# A nanobody against a Sporomusa spore coat protein

The target, a Sporomusa spore coat protein or one domain of it: MNQTIPNSLTDRDIVMNMLKDSKFALNSMSMALMETTNSQLRDIITNDFMASINEHYALSDLAISKQWYMAYLTPQEQLRNQLLLINQTNNI

The starting nanobody: QVQLQESGGGLVQAGGSLRLSCTYSGQDFSFSIMGWFRQAPGKERETVATIFSTGGSTQYADAVKGRFTISRDNAKDTVYLEMNSLKPEDTAVYYCASFNLSSGDSLWDNWGQGTQVTVSS

Modelled complex:
């Protein structure tokens, strides 16, 4: 049996915190893009923004595949979330 | 194939400082999340610090916050751990690891061989 120290940093903690920080970073870069008038700076920020979107999706897909998003949800909440996803794709 | 090599370990007095380096050989360093881990004798390996592929976001174990700093240099394919105010409880083998965002469904899929850090009182 694995004894986890109370202050250990689990893989779930790492990924969920990275997702939080990634959301903040994407918001900040979108704001920077809207305020920037220098074309070379726009190119740099655009490239960083696109790379950060790809990182975010990879982290999000990993968290979903490990069911880390759903680990804190009750079974009713998990079912509700899945029904919402189905309804959006089915245009109900 | 990704290979990771740690360096910079050694013996240091309590209150002292060390800088660990990890060189990454292989493709996609710029798409890899990097981490430092440690394992003391008879204990489970634990996460020390992690850093995003772009270097902008970091995470630290509570036991090292304010004392350790992770950084990366994507031009040199290298990740660093600056360790300050070292304590005897920081004594461990320190490992570098990578998680390649492009490949997908495993966290920490590549590991170095480790470097020993010993902090004497």
């Amino acid at each position: 049996m694995n004894q986890t120290i109370p202050n250990s940093l689990t893989d779930r903690d790492i990924v969920m915190n990275m997702l939080k920080d990634s959301k903040f970073a994407l918001n900040s870069m979108s704001m920077a893009l809207m305020e920037t008038t220098n074309s070379q700076l726009r190119d740099i920020i655009t490239n960083d923004f696109m790379a950060s979107i790809n990182e975010h999706y990879a982290l999000s897909d990993l968290a979903i595949s490990k069911q880390w998003y759903m680990a804190y949800l009750t079974p009713q909440e998990q079912l509700r979330n899945q029904l919402l996803l189905i309804n959006q794709t089915n245009n109900i | 194939q990704v290979q990771l090599q740690e360096s910079g370990g050694g013996l240091v007095q309590a209150g002292g400082s060390l800088r660990l380096s990890c060189t990454y050989s292989g493709q996609d360093f710029s798409f890899s999340i990097m981490g430092w881990f440690r394992q003391a004798p008879g204990k489970e390996r634990e996460t020390v610090a992690t850093i995003f592929s772009t270097g902008g976001s970091t995470q630290y174990a509570d036991a090292v916050k304010g004392r350790f700093t992770i950084s990366r240099d994507n031009a040199k394919d290298t990740v660093y751990l600056e360790m300050n105010s070292l304590k005897p409880e920081d004594t461990a083998v320190y490992y570098c690891a990578s998680f390649n965002l492009s490949s997908g469904d495993s966290l920490w899929d590549n590991w170095g061989q480790g470097t020993q850090v010993t902090v004497s009182s």

The site on the target is mostly helical. One stretch contributes Asp11, Ile14, Val15, Asn17, Met18 and Asp21, preceded by the loop residues Asn7 and Leu9. Another contributes Asn54, Glu55, Ala58, Leu59, Leu62, Lys66 and Trp68. Numbering runs sequentially along each chain and follows no antibody scheme.

All structures here are modelled, and all effects on binding are predicted from them rather than measured. Each design mutates the running best, initially the starting nanobody, which has no reliable placement on the target.

## 1. Tryptophan 108 to tyrosine

The binder's Trp108 lies in CDR3, with no contacts that can be assigned. With tyrosine here, the binder is predicted to grip the target worse. The mutant's placement is also uncertain, so contacts cannot explain the cost of the smaller ring, and tryptophan stays.

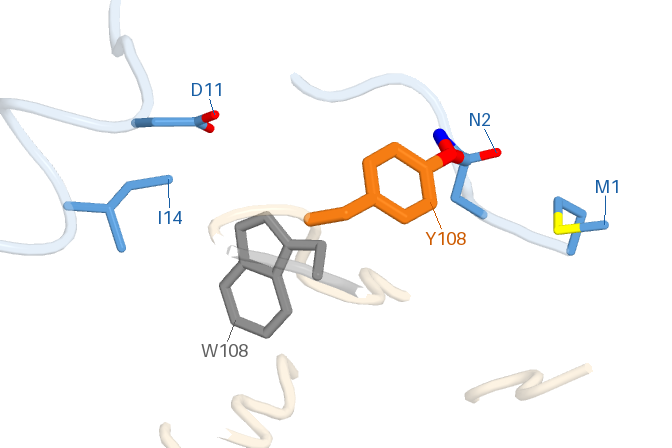
Tryptophan 108 (old side chain, gray) to tyrosine (new, orange), with target Met1, Asn2, Asp11 and Ile14 in blue. These views use one predicted model apiece and draw its polar contacts as dashes; the text goes by what most predictions agree on, which may be fewer bonds.

## 2. Isoleucine 33 to leucine, serine 57 to histidine, leucine 101 to tryptophan

These mutations fall in CDR1, CDR2 and CDR3 respectively, at residues whose partners are unknown. Versus the running best, the design is predicted to bind worse. Its position remains unresolved, no single mutation can be blamed, and all are dropped.

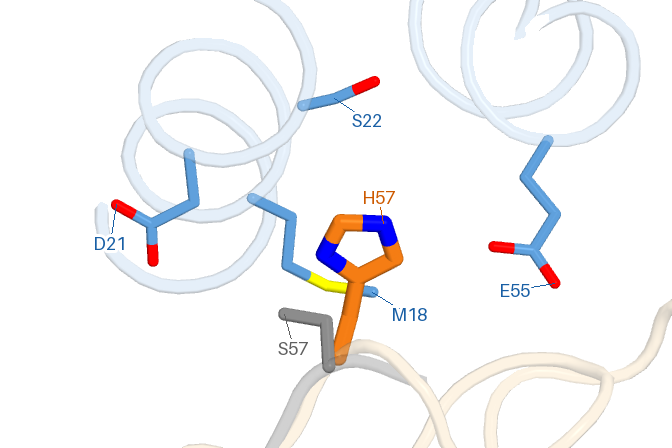
Serine 57 to histidine near target Met18, Asp21, Ser22 and Glu55, with the old binder laid onto the new pose.

## 3. Threonine 50 to glycine

This mutation removes a CDR2 side chain whose contacts are undefined. Its computed effect is to weaken binding, so threonine stays. Glycine may loosen the backbone, but there is no dependable interface to check this against.

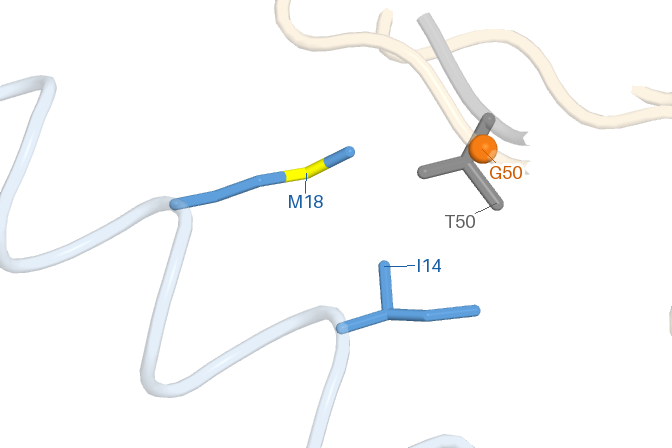
Threonine 50 to glycine, beside target Ile14 and Met18.

## 4. Leucine 107 to glutamine

A polar amide replaces a nonpolar CDR3 side chain with no established partners. The mutation likely disfavors complex formation and is not kept. Lost hydrophobic surface is a possible cause, though neither version docks convincingly.

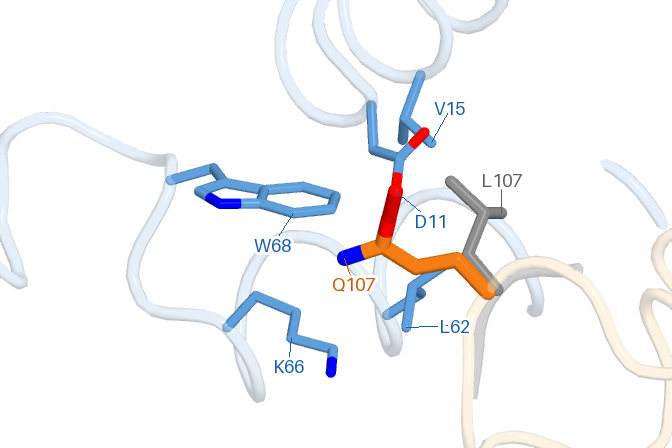
Leucine 107 to glutamine, among target Asp11, Val15, Leu62, Lys66 and Trp68.

## 5. Isoleucine 33 to valine, serine 53 to threonine, leucine 107 to tyrosine

Each CDR takes a mutation, again without known contacts. With these, the binder is expected to grip the target worse. Its orientation stays uncertain and the effects cannot be separated, so the starting sequence remains the running best.

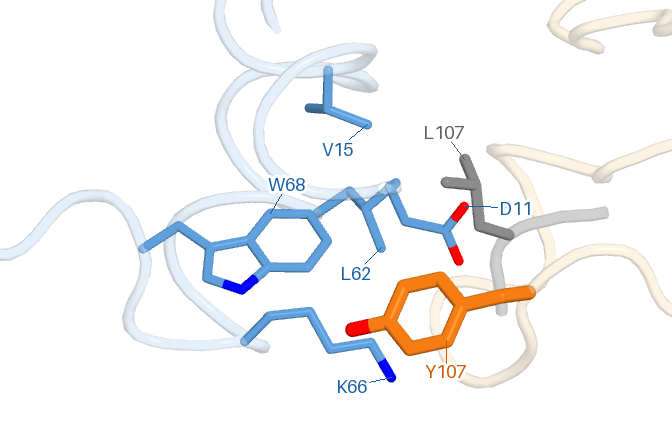
Leucine 107 to tyrosine, among target Asp11, Val15, Leu62, Lys66 and Trp68.

## 6. Phenylalanine 52 to leucine

In CDR2, a ring with no assignable contacts becomes a smaller, branched side chain. Versus the running best, this design is predicted to bind far better, and it takes over.

The nanobody now has a defined position, with its Leu52 against target Met18, Glu55 and Leu59, bridging both helical stretches. Leucine probably fits a space that cannot easily accept a broad, rigid ring.

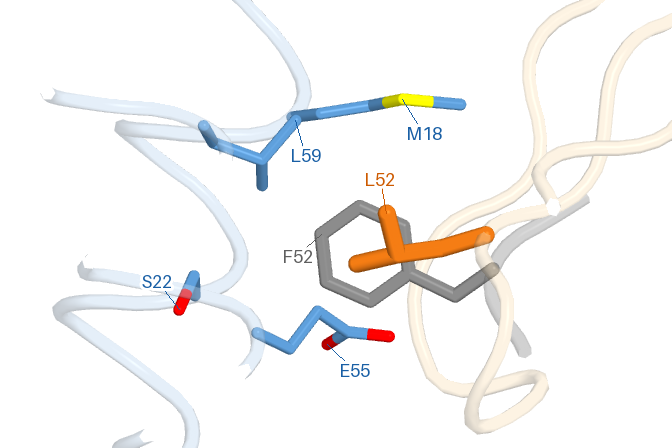
Phenylalanine 52 to leucine, with target Met18, Ser22, Glu55 and Leu59.

## 7. Threonine 54 to glycine

The binder's Thr54, in CDR2, rests on target Glu55 and hydrogen-bonds to it through backbone and side chain. The predicted effect of glycine is to weaken binding, and threonine stays.

Gly54 makes no lasting contact. The binder's Phe31 shifts from target Asn54, Glu55 and Ala58 to Ala51, while its Ile33 picks up target Glu55 and Leu59. These gains apparently do not repay the lost hydrogen bonds.

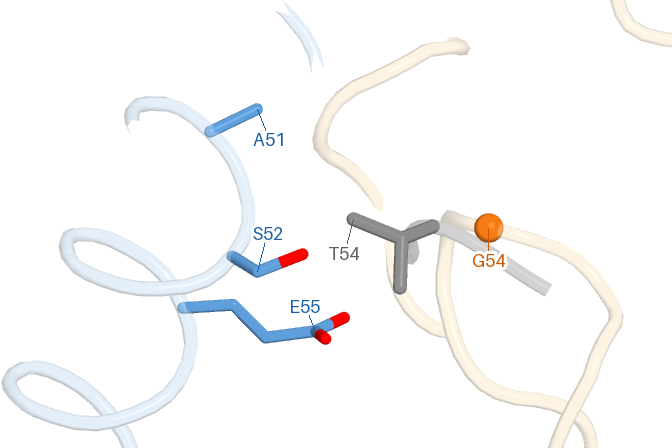
Threonine 54 to glycine, near target Ala51, Ser52 and Glu55.

## 8. Leucine 107 to phenylalanine

The binder's Leu107 touches target Asp11, Leu62 and Trp68. Phenylalanine likely leaves complex formation about as it is, and is not adopted. The ring keeps target Asp11 and Leu62 and exchanges Trp68 for Ile14 and Val15, seemingly an even trade of nonpolar surface.

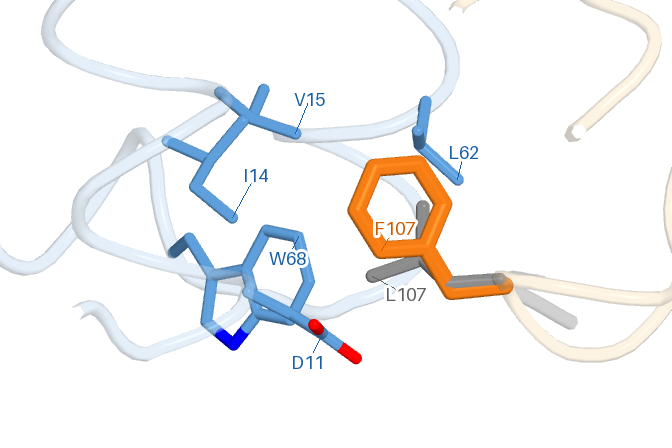
Leucine 107 to phenylalanine, among target Asp11, Ile14, Val15, Leu62 and Trp68.

## 9. Phenylalanine 31 to tyrosine

Phe31, in CDR1, lies across target Asn54, Glu55 and Ala58. With tyrosine, the binder is predicted to grip the target far worse, so phenylalanine stays.

Tyr31 finds no stable partner. The binder's Leu52 also loses target Leu59, and its Thr54 loses both packing and the backbone hydrogen bond with target Glu55. New contacts from binder Ile33 and Leu101 do not compensate. The added hydroxyl may displace the ring and disturb neighboring CDR2.

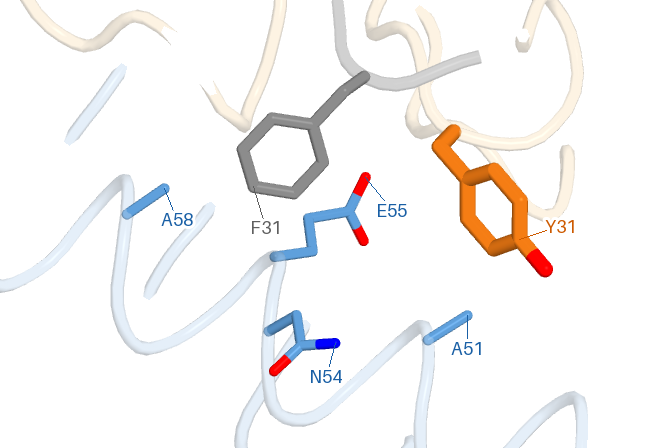
Phenylalanine 31 to tyrosine, with target Ala51, Asn54, Glu55 and Ala58.

## 10. Glycine 55 to leucine

Gly55, in CDR2, has no persistent contact with the target. Versus the running best, the leucine mutant is computed to bind about equally well, and glycine is retained.

Leu55 reaches target Asp21, Ser22 and Ala25, and its backbone hydrogen-bonds to Glu55. However, the binder's Ser53 loses its hydrogen bonds to target Glu55, and its Gln59 no longer bonds to the backbone of target Ile14. Gains and losses plausibly cancel.

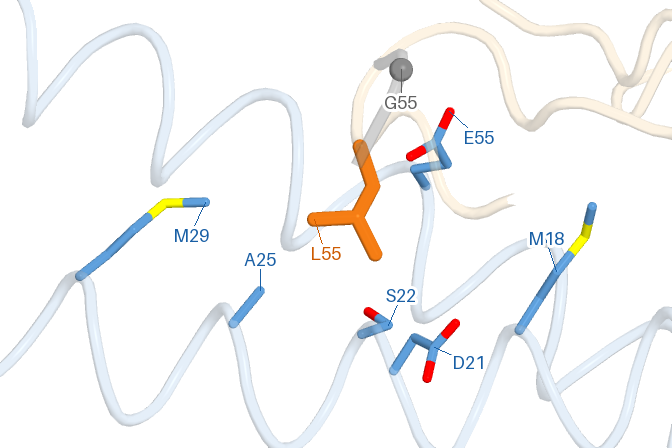
Glycine 55 to leucine, near target Asp21, Ser22, Ala25 and Glu55.

## 11. Phenylalanine 31 to tryptophan, isoleucine 51 to lysine, phenylalanine 99 to tyrosine

The binder's Phe31 covers target Asn54, Glu55 and Ala58, its Ile51 in CDR2 only grazes target Met18, and its Phe99 in CDR3 meets target Leu62. The combined effect is predicted to weaken binding, and the design is set aside.

Trp31 loses target Glu55, whereas Lys51 and Tyr99 keep their predecessors' contacts. That suggests a cost at binder position 31 but does not isolate it.

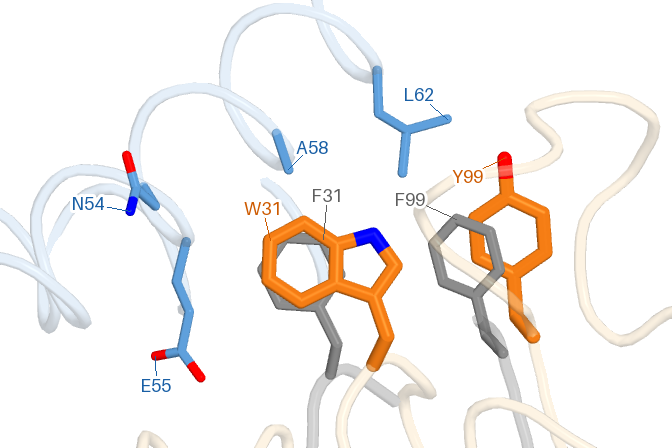
Phenylalanine 31 to tryptophan and phenylalanine 99 to tyrosine, with target Asn54, Glu55, Ala58 and Leu62.

## 12. Threonine 54 to serine

The binder's Thr54 both presses against and hydrogen-bonds to target Glu55. Serine, which keeps the hydroxyl but lacks the methyl, likely favors complex formation, and this design becomes the running best.

Ser54 preserves the hydrogen bonds without the packing. The binder's Gln59 moves from target Ile14 to Leu9, and its Ser53 gives up a backbone bond to target Glu55. The contacts alone do not explain the gain, but removing the methyl may relieve crowding around the glutamate.

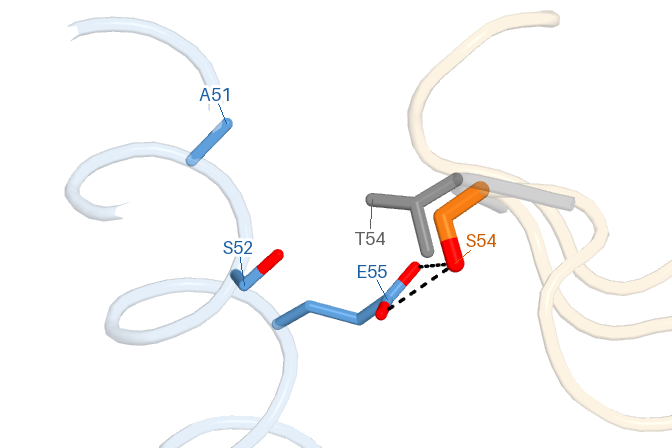
Threonine 54 to serine, near target Ala51, Ser52 and Glu55.

## 13. Phenylalanine 31 to leucine, threonine 50 to asparagine, leucine 107 to asparagine

The binder's Phe31 sits on target Asn54, Glu55 and Ala58, its Thr50 on target Ile14, and its Leu107 among target Asp11, Leu62, Lys66 and Trp68. With these mutations, the binder is expected to grip far worse, and none is kept.

The complex can no longer be modelled reliably. Removing a ring while placing amides against nonpolar surface may undermine several anchors at once, though their shares are unknown.

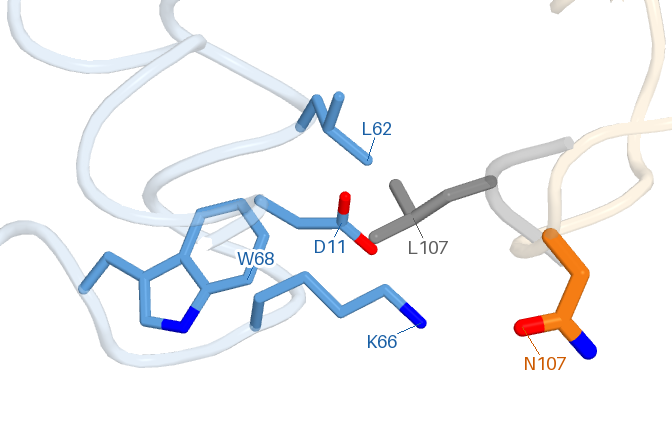
Leucine 107 to asparagine near target Asp11, Leu62, Lys66 and Trp68, with the variant laid onto the earlier design's pose.

## 14. Leucine 52 to phenylalanine

The binder's Leu52 contacts target Met18, Glu55 and Leu59. Versus the running best, the design with the original ring restored is predicted to bind far worse. Its placement becomes uncertain, mirroring design 6 and supporting the inference that the ring fits poorly here. Leucine stays.

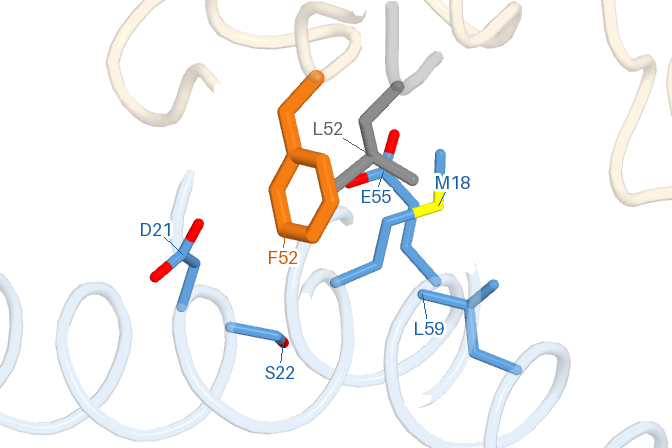
Leucine 52 to phenylalanine, with target Met18, Asp21, Ser22, Glu55 and Leu59.

## 15. Leucine 107 to phenylalanine

In the binder that now carries Ser54, Leu107 touches target Asp11, Leu62, Lys66 and Trp68. The computed effect of phenylalanine is to leave binding roughly as is, and the running best stands. The ring gains target Val15 and gives up Lys66 and Trp68, apparently another balanced exchange.

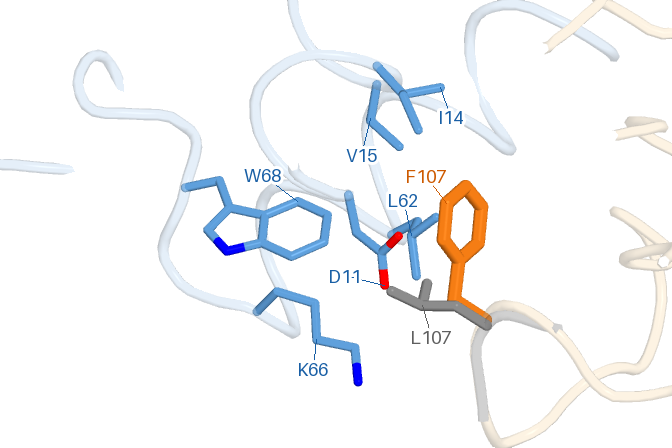
Leucine 107 to phenylalanine, among target Asp11, Val15, Leu62, Lys66 and Trp68.

## 16. Isoleucine 33 to tryptophan

Ile33, in CDR1, leans on target Met18. Tryptophan likely disfavors complex formation by a wide margin and is discarded. The binder no longer settles into a trustworthy position. The bulky indole probably overfills the region around target Met18, which the binder's Leu52 also occupies.

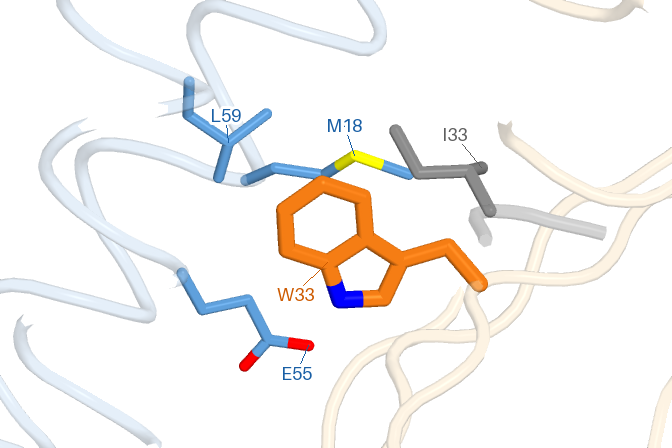
Isoleucine 33 to tryptophan, near target Met18, Glu55 and Leu59.

## 17. Serine 53 to threonine, serine 54 to glycine, leucine 107 to phenylalanine

Both CDR2 serines hydrogen-bond to target Glu55, and the binder's Leu107 meets target Asp11, Leu62, Lys66 and Trp68. With these mutations, the binder is predicted to grip the target better and becomes the running best.

Thr53 holds no steady contact, but binder Gly54 keeps the backbone hydrogen bond to target Glu55, and the adjacent Gly55 adds its own. Phe107 lies against target Asp11, Val15 and Trp68, while binder Gln59 gains target Ile14 and Met18.

Unlike in design 7, the glycine-containing turn engages the glutamate, presumably by offering backbone NH groups to its carboxylate. Context seems to matter, and no single mutation can take the credit.

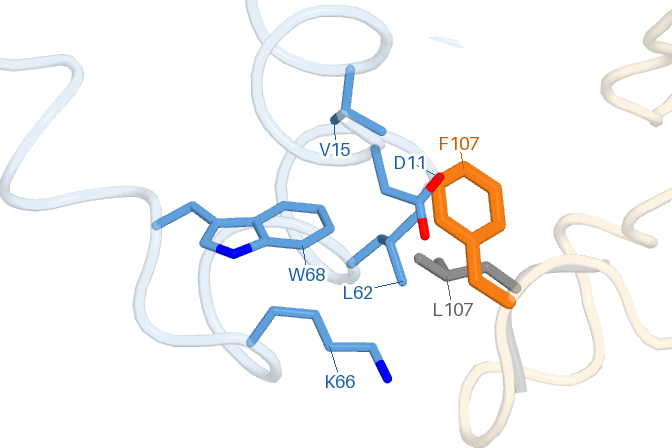
Leucine 107 to phenylalanine, among target Asp11, Val15, Leu62, Lys66 and Trp68.

## 18. Asparagine 100 to serine

Asn100, in CDR3, does not consistently touch the target. Versus the running best, the serine mutant is predicted to bind about equally well and is not carried forward. Serine is no more engaged, which probably explains the indifference.

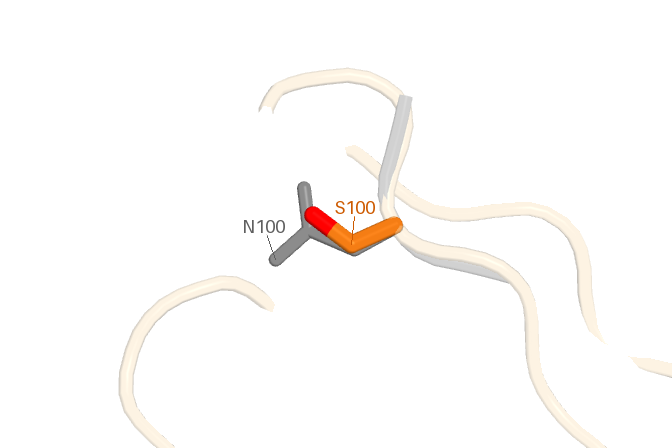
Asparagine 100 to serine, with no target residue close enough to draw.

## 19. Aspartate 28 to serine

Asp28, in CDR1, has no regular partner on the target. The expected effect of serine is to leave binding essentially as is, so aspartate stays. Serine also finds no partner, suggesting that this charge matters little to the interface.

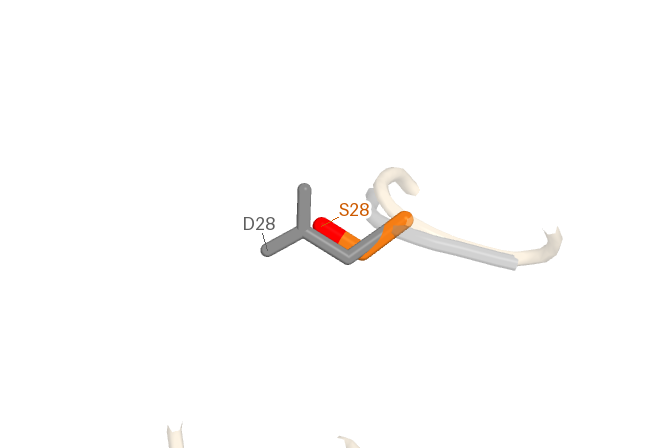
Aspartate 28 to serine, with no target residue close enough to draw.

## What this target wants from a binder

The overall best is design 17, predicted to bind far better than the start, with a confidently modelled interface. It carries phenylalanine 52 to leucine, serine 53 to threonine, threonine 54 to glycine and leucine 107 to phenylalanine.

Its sequence: QVQLQESGGGLVQAGGSLRLSCTYSGQDFSFSIMGWFRQAPGKERETVATILTGGGSTQYADAVKGRFTISRDNAKDTVYLEMNSLKPEDTAVYYCASFNLSSGDSFWDNWGQGTQVTVSS

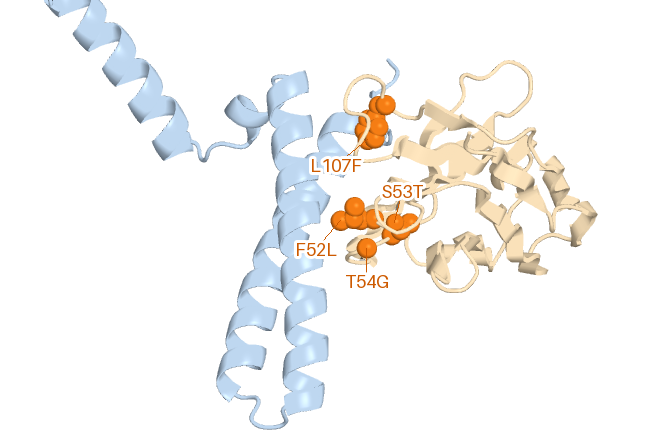
The whole final complex, with the target pale blue, the binder pale orange and side chains that differ from the start as orange spheres.

The predictions favor medium-sized aliphatic side chains around target Met18, above all the binder's Leu52, supported by its Ile33. They also favor a CDR2 turn that hydrogen-bonds to target Glu55, through Ser54 or, in the best combination, the backbones of Gly54 and Gly55. Phenylalanine is preferred at binder position 31, while position 107 accepts either leucine or phenylalanine.

The remaining modelled contacts are less well tested. Binder Thr50, Phe99 and Leu101 cover target Ile14, Leu62 and Ala58 respectively. Binder Ser57, Gln59 and Trp108 hydrogen-bond to target Asp21, Asn17 and Asp11, and framework Thr47 to the backbone of target Leu9.

In the binder, the predictions argue most strongly against phenylalanine at 52, tryptophan at 33 and tyrosine at 31. They also disfavor glycine at 54 when the turn loses its hold on the glutamate. Glycine at 50, glutamine at 107 and tyrosine at 108 fare worse too, though they are tested only before the binder has a defined position.